# Fitting a nanobody to the strands of an NTF2-family protein

The surface this nanobody covers is a stretch of beta strands and adjoining loops, where aromatic and aliphatic side chains lie among polar and charged ones. It belongs to a nuclear transport factor 2 family protein from Brevundimonas, and the sequence shown may be a single domain of it.

Target sequence: AQFCAYATPYFSQGKGWTYRPHDRVTTLAPGDCRCIVWFDELLDNDAYGLVRGSGVVRLTEAGWKIEQYVLSLPVPNDKAKAVVALIAAEPAD

Starting nanobody: QVQLVESGGGLVQAGGSLRLSCAASGYTGDLFIMGWFRQAPGKEREGVAAMFWSDDNELYADSVKGRFTISRDKGKNTVYLQMDSLKPEDTATYYCAALFFDYGEPGEQHWGQGTQVTVSS

A model of the two together, with the target as the first chain:
């Protein structure tokens, strides 16, 4: 949460940071309008390693709009307590 | 800066064919969907065909299914629209469109300048 928020503002101001998506799965919402797509993907980043993104895109006649995107660093279950302890031990600065 | 460069429009008789292309350059994000919209005089803009960039999923407006085929060349970041069995009602300005994710901020949709397709009866 804080880790992702810190990184996100930093990289929105510059270039050179790269996420390389793979294994994206897109799903067109059922129904006749064909106007909502949700997706899930994995991404590689040189600094963070494996990253996961998911979101929703609306397809309209005015264009295509991102309605939601969530980017996170997945933690395997058997490592979660260690990560929590690491986060709790780090100083605020 | 993202640039979408369209080509392939023109004048054709009904029943004829045209092939549109659109190349994307100048982007730093990840391409999500690319495709075509059109607008005829006095009408609202409408989606024509689109292709998701990470897989082979294709979308078509009902009015063009079976006559138009979208395709892509990932190596050139280019989308193509093969338009067969053209009808006068296909007359419109055709706009290339692309949506990119920039993972540091919300992505933006971009439009080409448009290319005219005119189908005479």
């Amino acid at each position: 949460a804080q880790f992702c928020a810190y990184a996100t503002p930093y990289f929105s101001q510059g270039k050179g940071w790269t996420y390389r998506p793979h294994d994206r799965v897109t799903t067109l919402a059922p129904g006749d309008c064909r106007c909502i797509v949700w997706f899930d993907e994995l991404l590689d980043n040189d600094a963070y390693g494996l990253v996961r993104g998911s979101g929703v895109v609306r397809l309209t006649e005015a264009g295509w709009k991102i309605e939601q995107y969530v980017l996170s660093l997945p933690v395997p279950n058997d490592k979660a307590k260690a990560v929590v302890a690491l986060i709790a031990a780090e100083p605020a600065d | 800066q993202v640039q979408l460069v369209e080509s392939g429009g023109g004048l054709v008789q009904a029943g004829g064919s045209l092939r549109l292309s659109c190349a994307a350059s100048g982007y730093t994000g990840d391409l999500f969907i690319m495709g075509w919209f059109r607008q005829a005089p006095g009408k609202e803009r409408e989606g024509v065909a689109a292709m998701f960039w990470s897989d082979d999923n294709e979308l078509y407006a009902d009015s063009v299914k079976g006559r138009f085929t979208i395709s892509r060349d990932k190596g050139k970041n280019t989308v193509y629209l093969q338009m067969d069995s053209l009808k006068p009602e296909d007359t419109a300005t055709y706009y290339c469109a692309a949506l990119f994710f920039d993972y540091g901020e919300p992505g933006e949709q971009h439009w080409g300048q448009g290319t005219q397709v005119t189908v005479s009866s």

Residues are numbered sequentially along each chain, not by an antibody scheme. All the structures and effects described here are computer predictions, and none has been measured. Each candidate carries one or more script-chosen swaps and is compared with the baseline, the best design up to that point.

## CDR3 and CDR1 across the strands

The first candidate, Leu99Ile in CDR3, has weaker predicted binding. Leucine here rests against the target's Val57, Trp64 and Ile66, a hydrophobic patch, while the isoleucine version cannot be placed on the target with confidence. The two side chains are equally greasy, but isoleucine branches closer to the backbone, so shape probably matters here. Leucine stays.

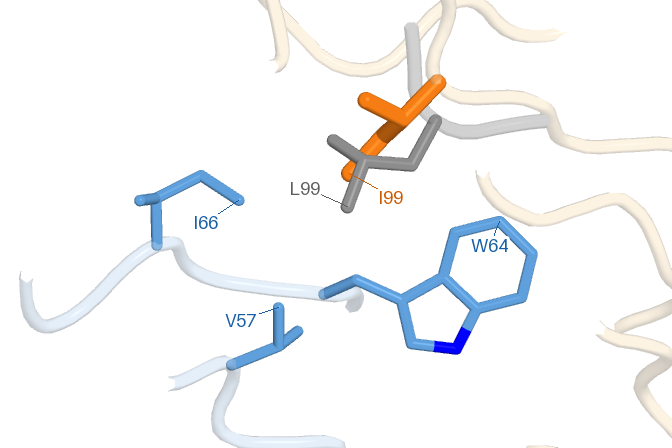
Leu99Ile beside the target's Val57, Trp64 and Ile66, with the old side chain in gray, the new one in orange and target residues in blue. Each close-up shows one of several predicted models, with close polar atoms joined by dashes; only those that persist from model to model count as bonds in the text.

Asp30Tyr/Asp55Asn changes CDR1 and CDR2 together, and predicted binding weakens. In the baseline, Asp30 touches the target's Pro21 and forms a salt bridge with its Arg24, though it also lies near the like charge of Glu41. Asp55 hydrogen-bonds to the target's Thr26. The candidate removes both charges and adds a bulky ring, but it yields no reliable binding geometry, and either swap could be responsible.

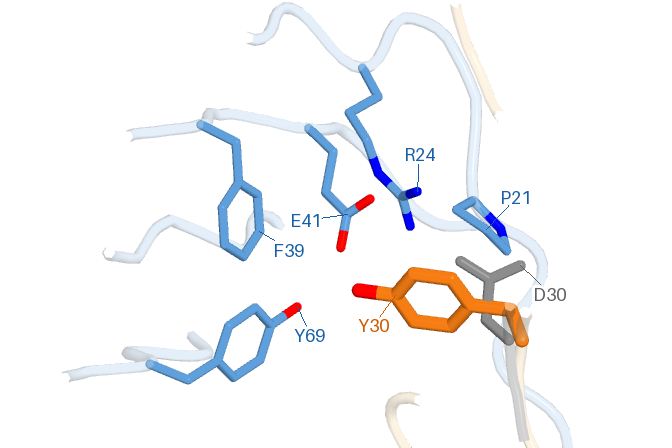
Asp30Tyr, laid onto the baseline pose, near the target's Pro21, Arg24, Phe39, Glu41 and Tyr69.

With Gln109Asn, toward the end of CDR3, predicted binding is essentially unchanged. Both amides lie against the target's Gly63 and Trp64 and hydrogen-bond to the Trp64 backbone. The shorter one evidently reaches far enough, and the baseline keeps its glutamine.

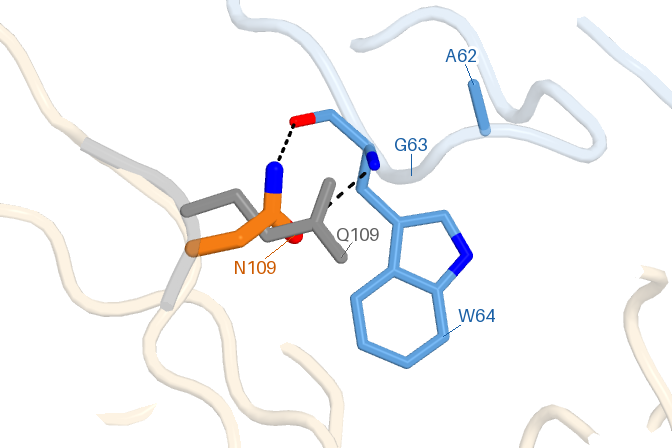
Gln109Asn next to the target's Ala62, Gly63 and Trp64.

Asp30Val/Phe52His/Glu105Val puts a swap in each CDR and makes predicted binding much weaker. Valine cannot form Asp30's salt bridge with the target's Arg24, and histidine is a more polar partner for the target's Val37 than Phe52 was. Glu105 had no consistent contact to lose. The first two changes are plausible causes, but the modelled complex is too uncertain to tell.

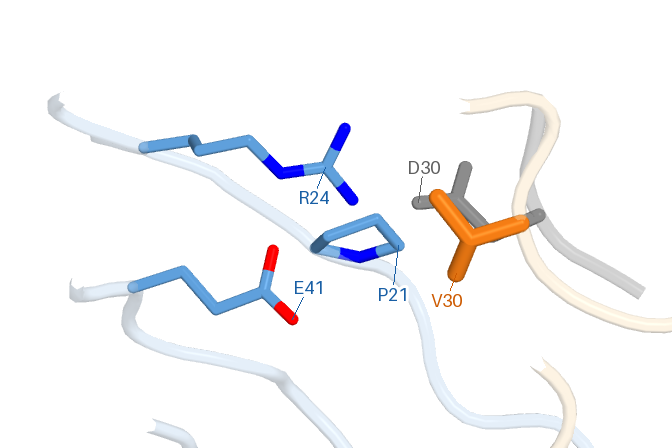
Asp30Val, superimposed on the baseline pose, with the target's Pro21, Arg24 and Glu41.

## Around the target's Arg24 and Thr26

Trp53Ser in CDR2 leaves predicted binding about where it was. The tryptophan has no lasting contact with the target, and serine only grazes the target's Arg24. Elsewhere, the binder's Leu59 reaches the target's Leu28, and its Tyr103 picks up Pro21 and a hydrogen bond to Arg24, without any net benefit. The large ring appears dispensable, though this swap is not kept.

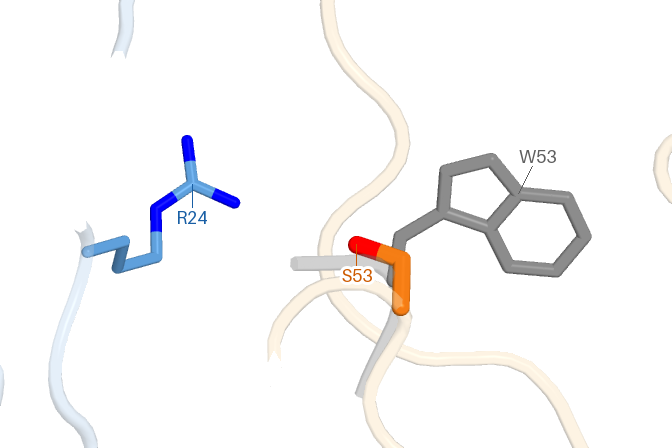
Trp53Ser beside the target's Arg24.

Predicted binding is weaker with Phe32Tyr in CDR1. The phenylalanine nestles among the target's Arg24, Thr26, Phe39 and Val57, and adding a single hydroxyl leaves the binder without a dependable placement. A likely reason is that this partly hydrophobic site has too little room, or no suitable partner, for a polar tip.

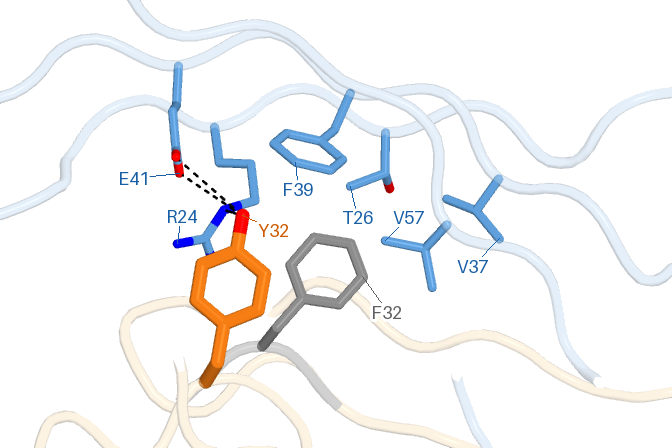
Phe32Tyr among the target's Arg24, Thr26, Val37, Phe39, Glu41 and Val57.

Trp53Tyr/Ser54Gly/Pro106Gly, two swaps in CDR2 and one in CDR3, gives stronger predicted binding. Tyr53 now hydrogen-bonds through its backbone to the target's Arg24, while Gly54 only brushes the arginine that serine packed against. Position 106 has no regular contact before or after.

The neighboring Asp55 settles against the target's Val25 and Thr26 and adds a hydrogen bond to the Thr26 backbone. The binder's Asp30 is no longer close to the target's Glu41, although Phe32 loses touch with Thr26 and Leu99 with Val57. Glycine may let CDR2 bend closer to the strand, but no swap can be credited alone. All three enter the baseline.

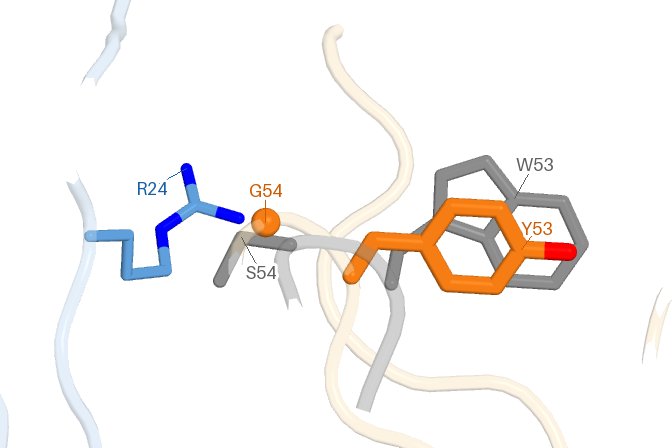
Trp53Tyr and Ser54Gly alongside the target's Arg24.

Asn57Leu/Asp102Asn makes no clear difference to predicted binding. In CDR2, Asn57 hydrogen-bonds to both the backbone and side chain of the target's Thr26, and leucine trades those bonds for packing on the same residue. Position 102 in CDR3 stays out of steady contact. Threonine offers a methyl group as well as a hydroxyl, which may explain why either chemistry is tolerated. The baseline is unchanged.

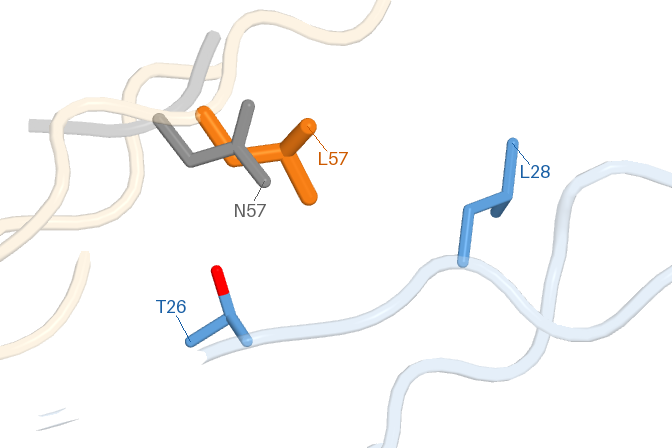
Asn57Leu near the target's Thr26 and Leu28.

For Phe32Pro/Tyr103Val, predicted binding drops sharply. Phe32 had been lying against the target's Arg24, Phe39 and Val57. Tyr103, in CDR3, had been spanning the target's Tyr19, Pro21, Leu43 and Tyr69 while hydrogen-bonding to Arg24 and Glu41. No convincing complex emerges once both rings are gone. The smaller replacements presumably leave these sites unfilled, and proline may also distort CDR1, but their shares of the loss are unknown.

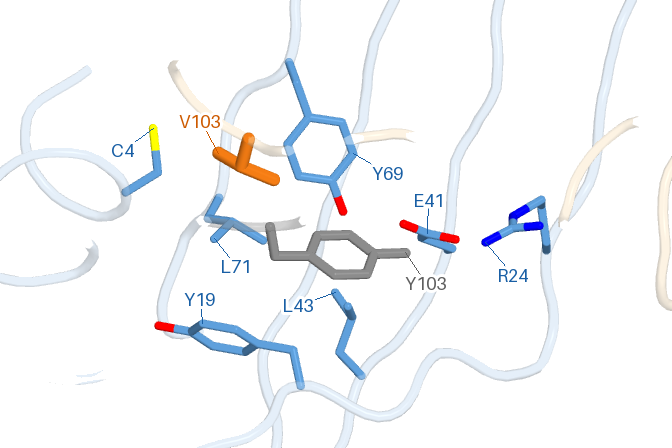
Tyr103Val, placed on the baseline pose, with the target's Cys4, Tyr19, Arg24, Glu41, Leu43, Tyr69 and Leu71.

Asp55Gln/Ala97Ile weakens predicted binding. The longer Gln55 keeps the contact with the target's Val25 and the hydrogen bond to the Thr26 backbone, but it loses aspartate's bond to the Thr26 side chain and its packing on Arg24 and Thr26. At the base of CDR3, Ile97 touches the target's Trp64 just as alanine did. Nearby, the framework's Trp111 comes away from the target's Ala62 and Gly63, while Gln109 gains a bond to the Ala62 backbone. Either a poorer fit at 55 or crowding at 97 could account for the result.

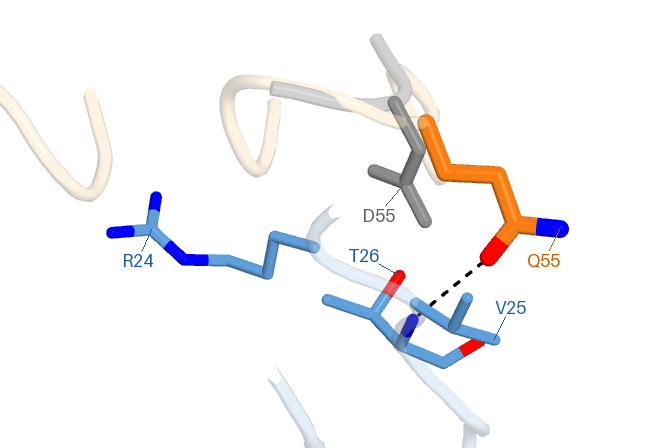
Asp55Gln against the target's Arg24, Val25 and Thr26.

## The target's Trp64 and the edges of the interface

Predicted binding strengthens with Asp30Asn/Gln109Asn. In this baseline Asp30 no longer has its salt bridge and simply rests on the target's Pro21, and Asn30 makes only glancing contact with Tyr19 and Pro21. Asn109 preserves glutamine's contact with the target's Gly63 and its bond to the Trp64 backbone.

These contacts do not explain the gain. Gln109Asn was neutral alone, which hints that shedding the unpaired charge at 30 helps, but that test used an earlier baseline. Both swaps are carried forward.

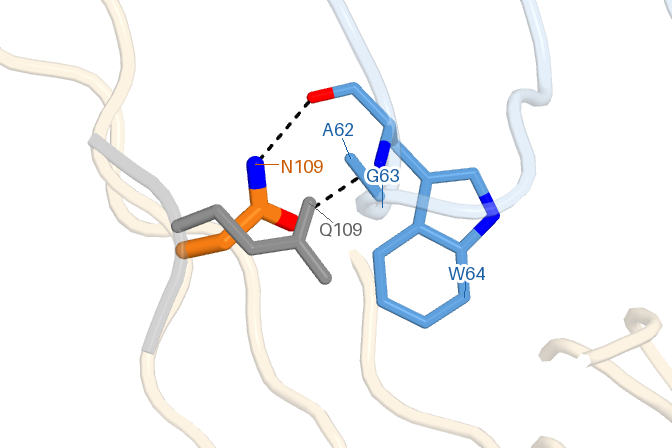
Gln109Asn with the target's Ala62, Gly63 and Trp64.

Gly107Asp in CDR3 holds predicted binding about level. Glycine has no stable contact, whereas aspartate forms a salt bridge with the target's Lys65, packs on Ile66 and hydrogen-bonds to its backbone. The cost of stripping water from a charge, or of losing glycine's flexibility, may cancel those gains. Glycine remains.

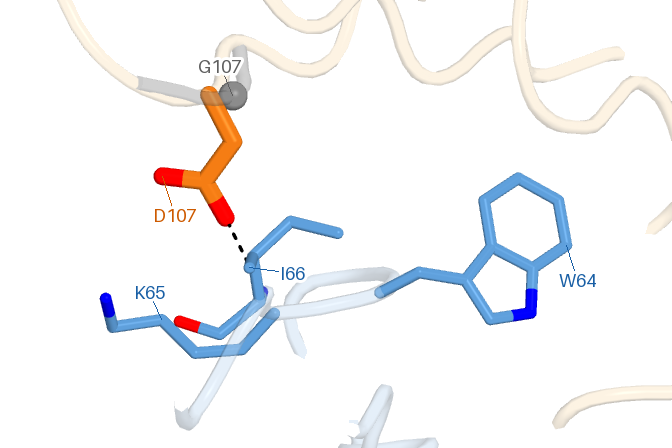
Gly107Asp by the target's Trp64, Lys65 and Ile66.

Ile33Glu in CDR1 brings stronger predicted binding. Both side chains lie against the target's Trp64, and glutamate makes no new salt bridge or hydrogen bond to the target. What changes is the arrangement around that tryptophan: the binder's Phe52 and Leu59 now touch it, while Phe37 and Ala97 no longer do. The framework's Glu44 also meets the target's Glu61, as Arg45 loses a bond to that residue's backbone. The repacking may be the benefit, though it is unclear why glutamate would promote it. Glu33 joins the baseline.

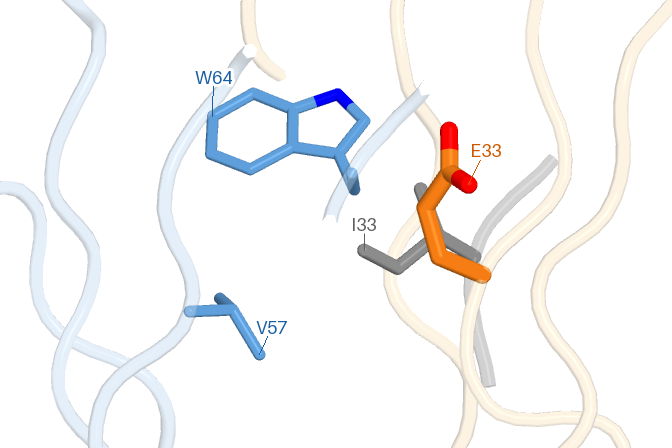
Ile33Glu near the target's Val57 and Trp64.

## CDR2 and CDR3 on the strands

Asp55Met makes predicted binding far weaker. Aspartate hydrogen-bonds to the backbone and side chain of the target's Thr26, whereas methionine spreads over Thr26, Thr27, Leu28 and Val37 and keeps neither bond. The whole binder shifts. Its Phe32 leaves the target's Val57 for Ile66, Tyr53 moves its backbone bond from Arg24 to Thr26, Leu31 bonds to Arg24 instead, and Glu44 leaves Glu61.

This single swap suggests that aspartate's short, directional bonds hold CDR2 in register in a way that broad hydrophobic contact cannot. That would also fit the earlier candidates with asparagine and glutamine here, though both carried a second swap.

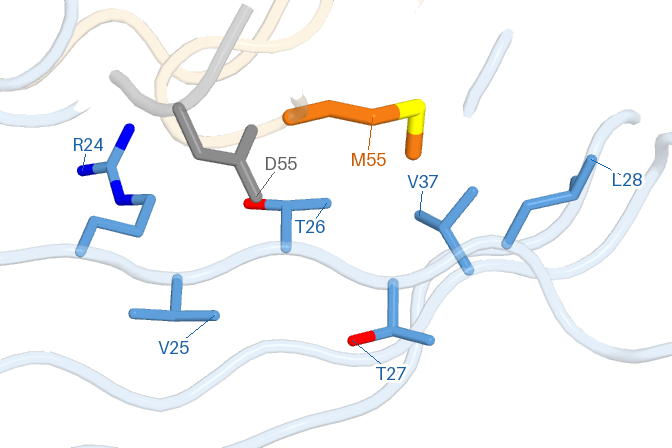
Asp55Met along the target's Arg24, Val25, Thr26, Thr27, Leu28 and Val37.

With Ala50His/Gly104Gln, predicted binding hardly moves. His50 in CDR2 keeps alanine's contact with the target's Trp64 and adds a hydrogen bond, and Gln104 in CDR3 reaches the target's Tyr19, which glycine did not. The binder's Asn109 also gains contact with Gly63. However, Tyr103 gives up the target's Pro21 and Glu41, including a hydrogen bond to the latter, while picking up Leu71. The gains and losses seem to balance, and neither swap is kept.

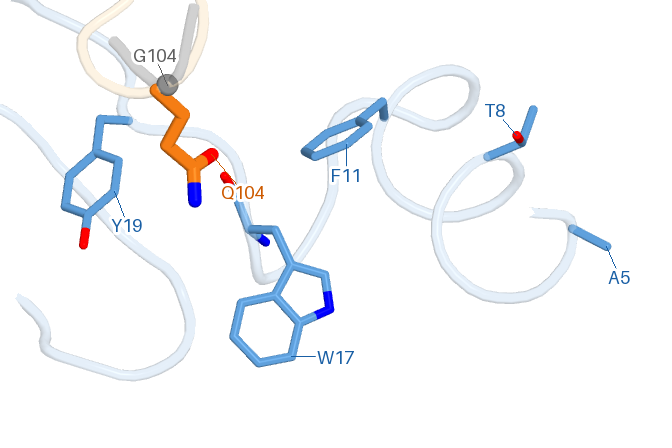
Gly104Gln near the target's Ala5, Thr8, Phe11, Trp17 and Tyr19.

Leu99Asp/Gly106Ala, both in CDR3, produces much weaker predicted binding. Leu99 had been packed against the target's Trp64 and Ile66, while Gly106 had no persistent contact. The candidate's position on the target is too uncertain to read. Putting a charge where leucine met a hydrophobic patch is the likelier cause, although alanine could also restrict the loop.

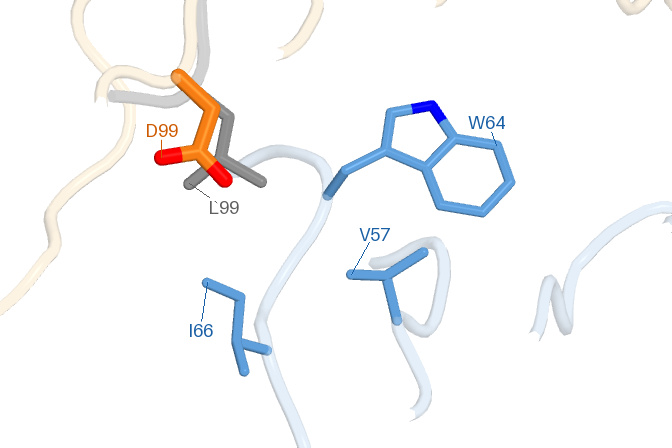
Leu99Asp, overlaid on the baseline pose, with the target's Val57, Trp64 and Ile66.

## The assembled interface

The best design overall carries Asp30Asn/Ile33Glu/Trp53Tyr/Ser54Gly/Pro106Gly/Gln109Asn. Its predicted binding is far stronger than that of the starting nanobody, and its interface is modelled with confidence.

Final nanobody: QVQLVESGGGLVQAGGSLRLSCAASGYTGNLFEMGWFRQAPGKEREGVAAMFYGDDNELYADSVKGRFTISRDKGKNTVYLQMDSLKPEDTATYYCAALFFDYGEGGENHWGQGTQVTVSS

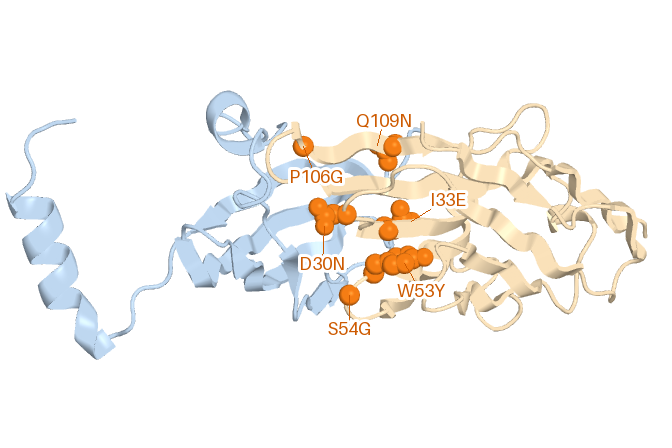
The whole final complex, with the target in pale blue, the binder in pale orange and side chains that differ from the start as orange spheres.

The predictions favor a binder that covers the target's hydrophobic patches with closely fitting side chains. That means phenylalanine at binder position 32 against Arg24, Phe39 and Val57, and leucine at 99 against Trp64 and Ile66, with Phe101 alongside on Ile66 and Tyr69. Tyrosine suits 103, where it can both pack and hydrogen-bond to the target's Arg24 and Glu41, although it was never swapped alone. The target's Trp64 is also surrounded by the binder's Ala50, Phe52, Leu59 and Glu33, which is preferred to isoleucine.

At the target's Thr26, the predictions favor the short hydrogen-bonding Asp55, with Tyr53 and Gly54 beside it and Gly106 in CDR3 as a set. Small neutral amides at 30 and 109 are favored as a pair. Positions 57 and 107 appear more forgiving, and extra contacts at the edges do not necessarily raise predicted affinity.

The changes to avoid are a hydroxyl on the ring at 32, early branching or probably a charge at 99, a long hydrophobic side chain at 55, and removing the rings at 32 and 103 together.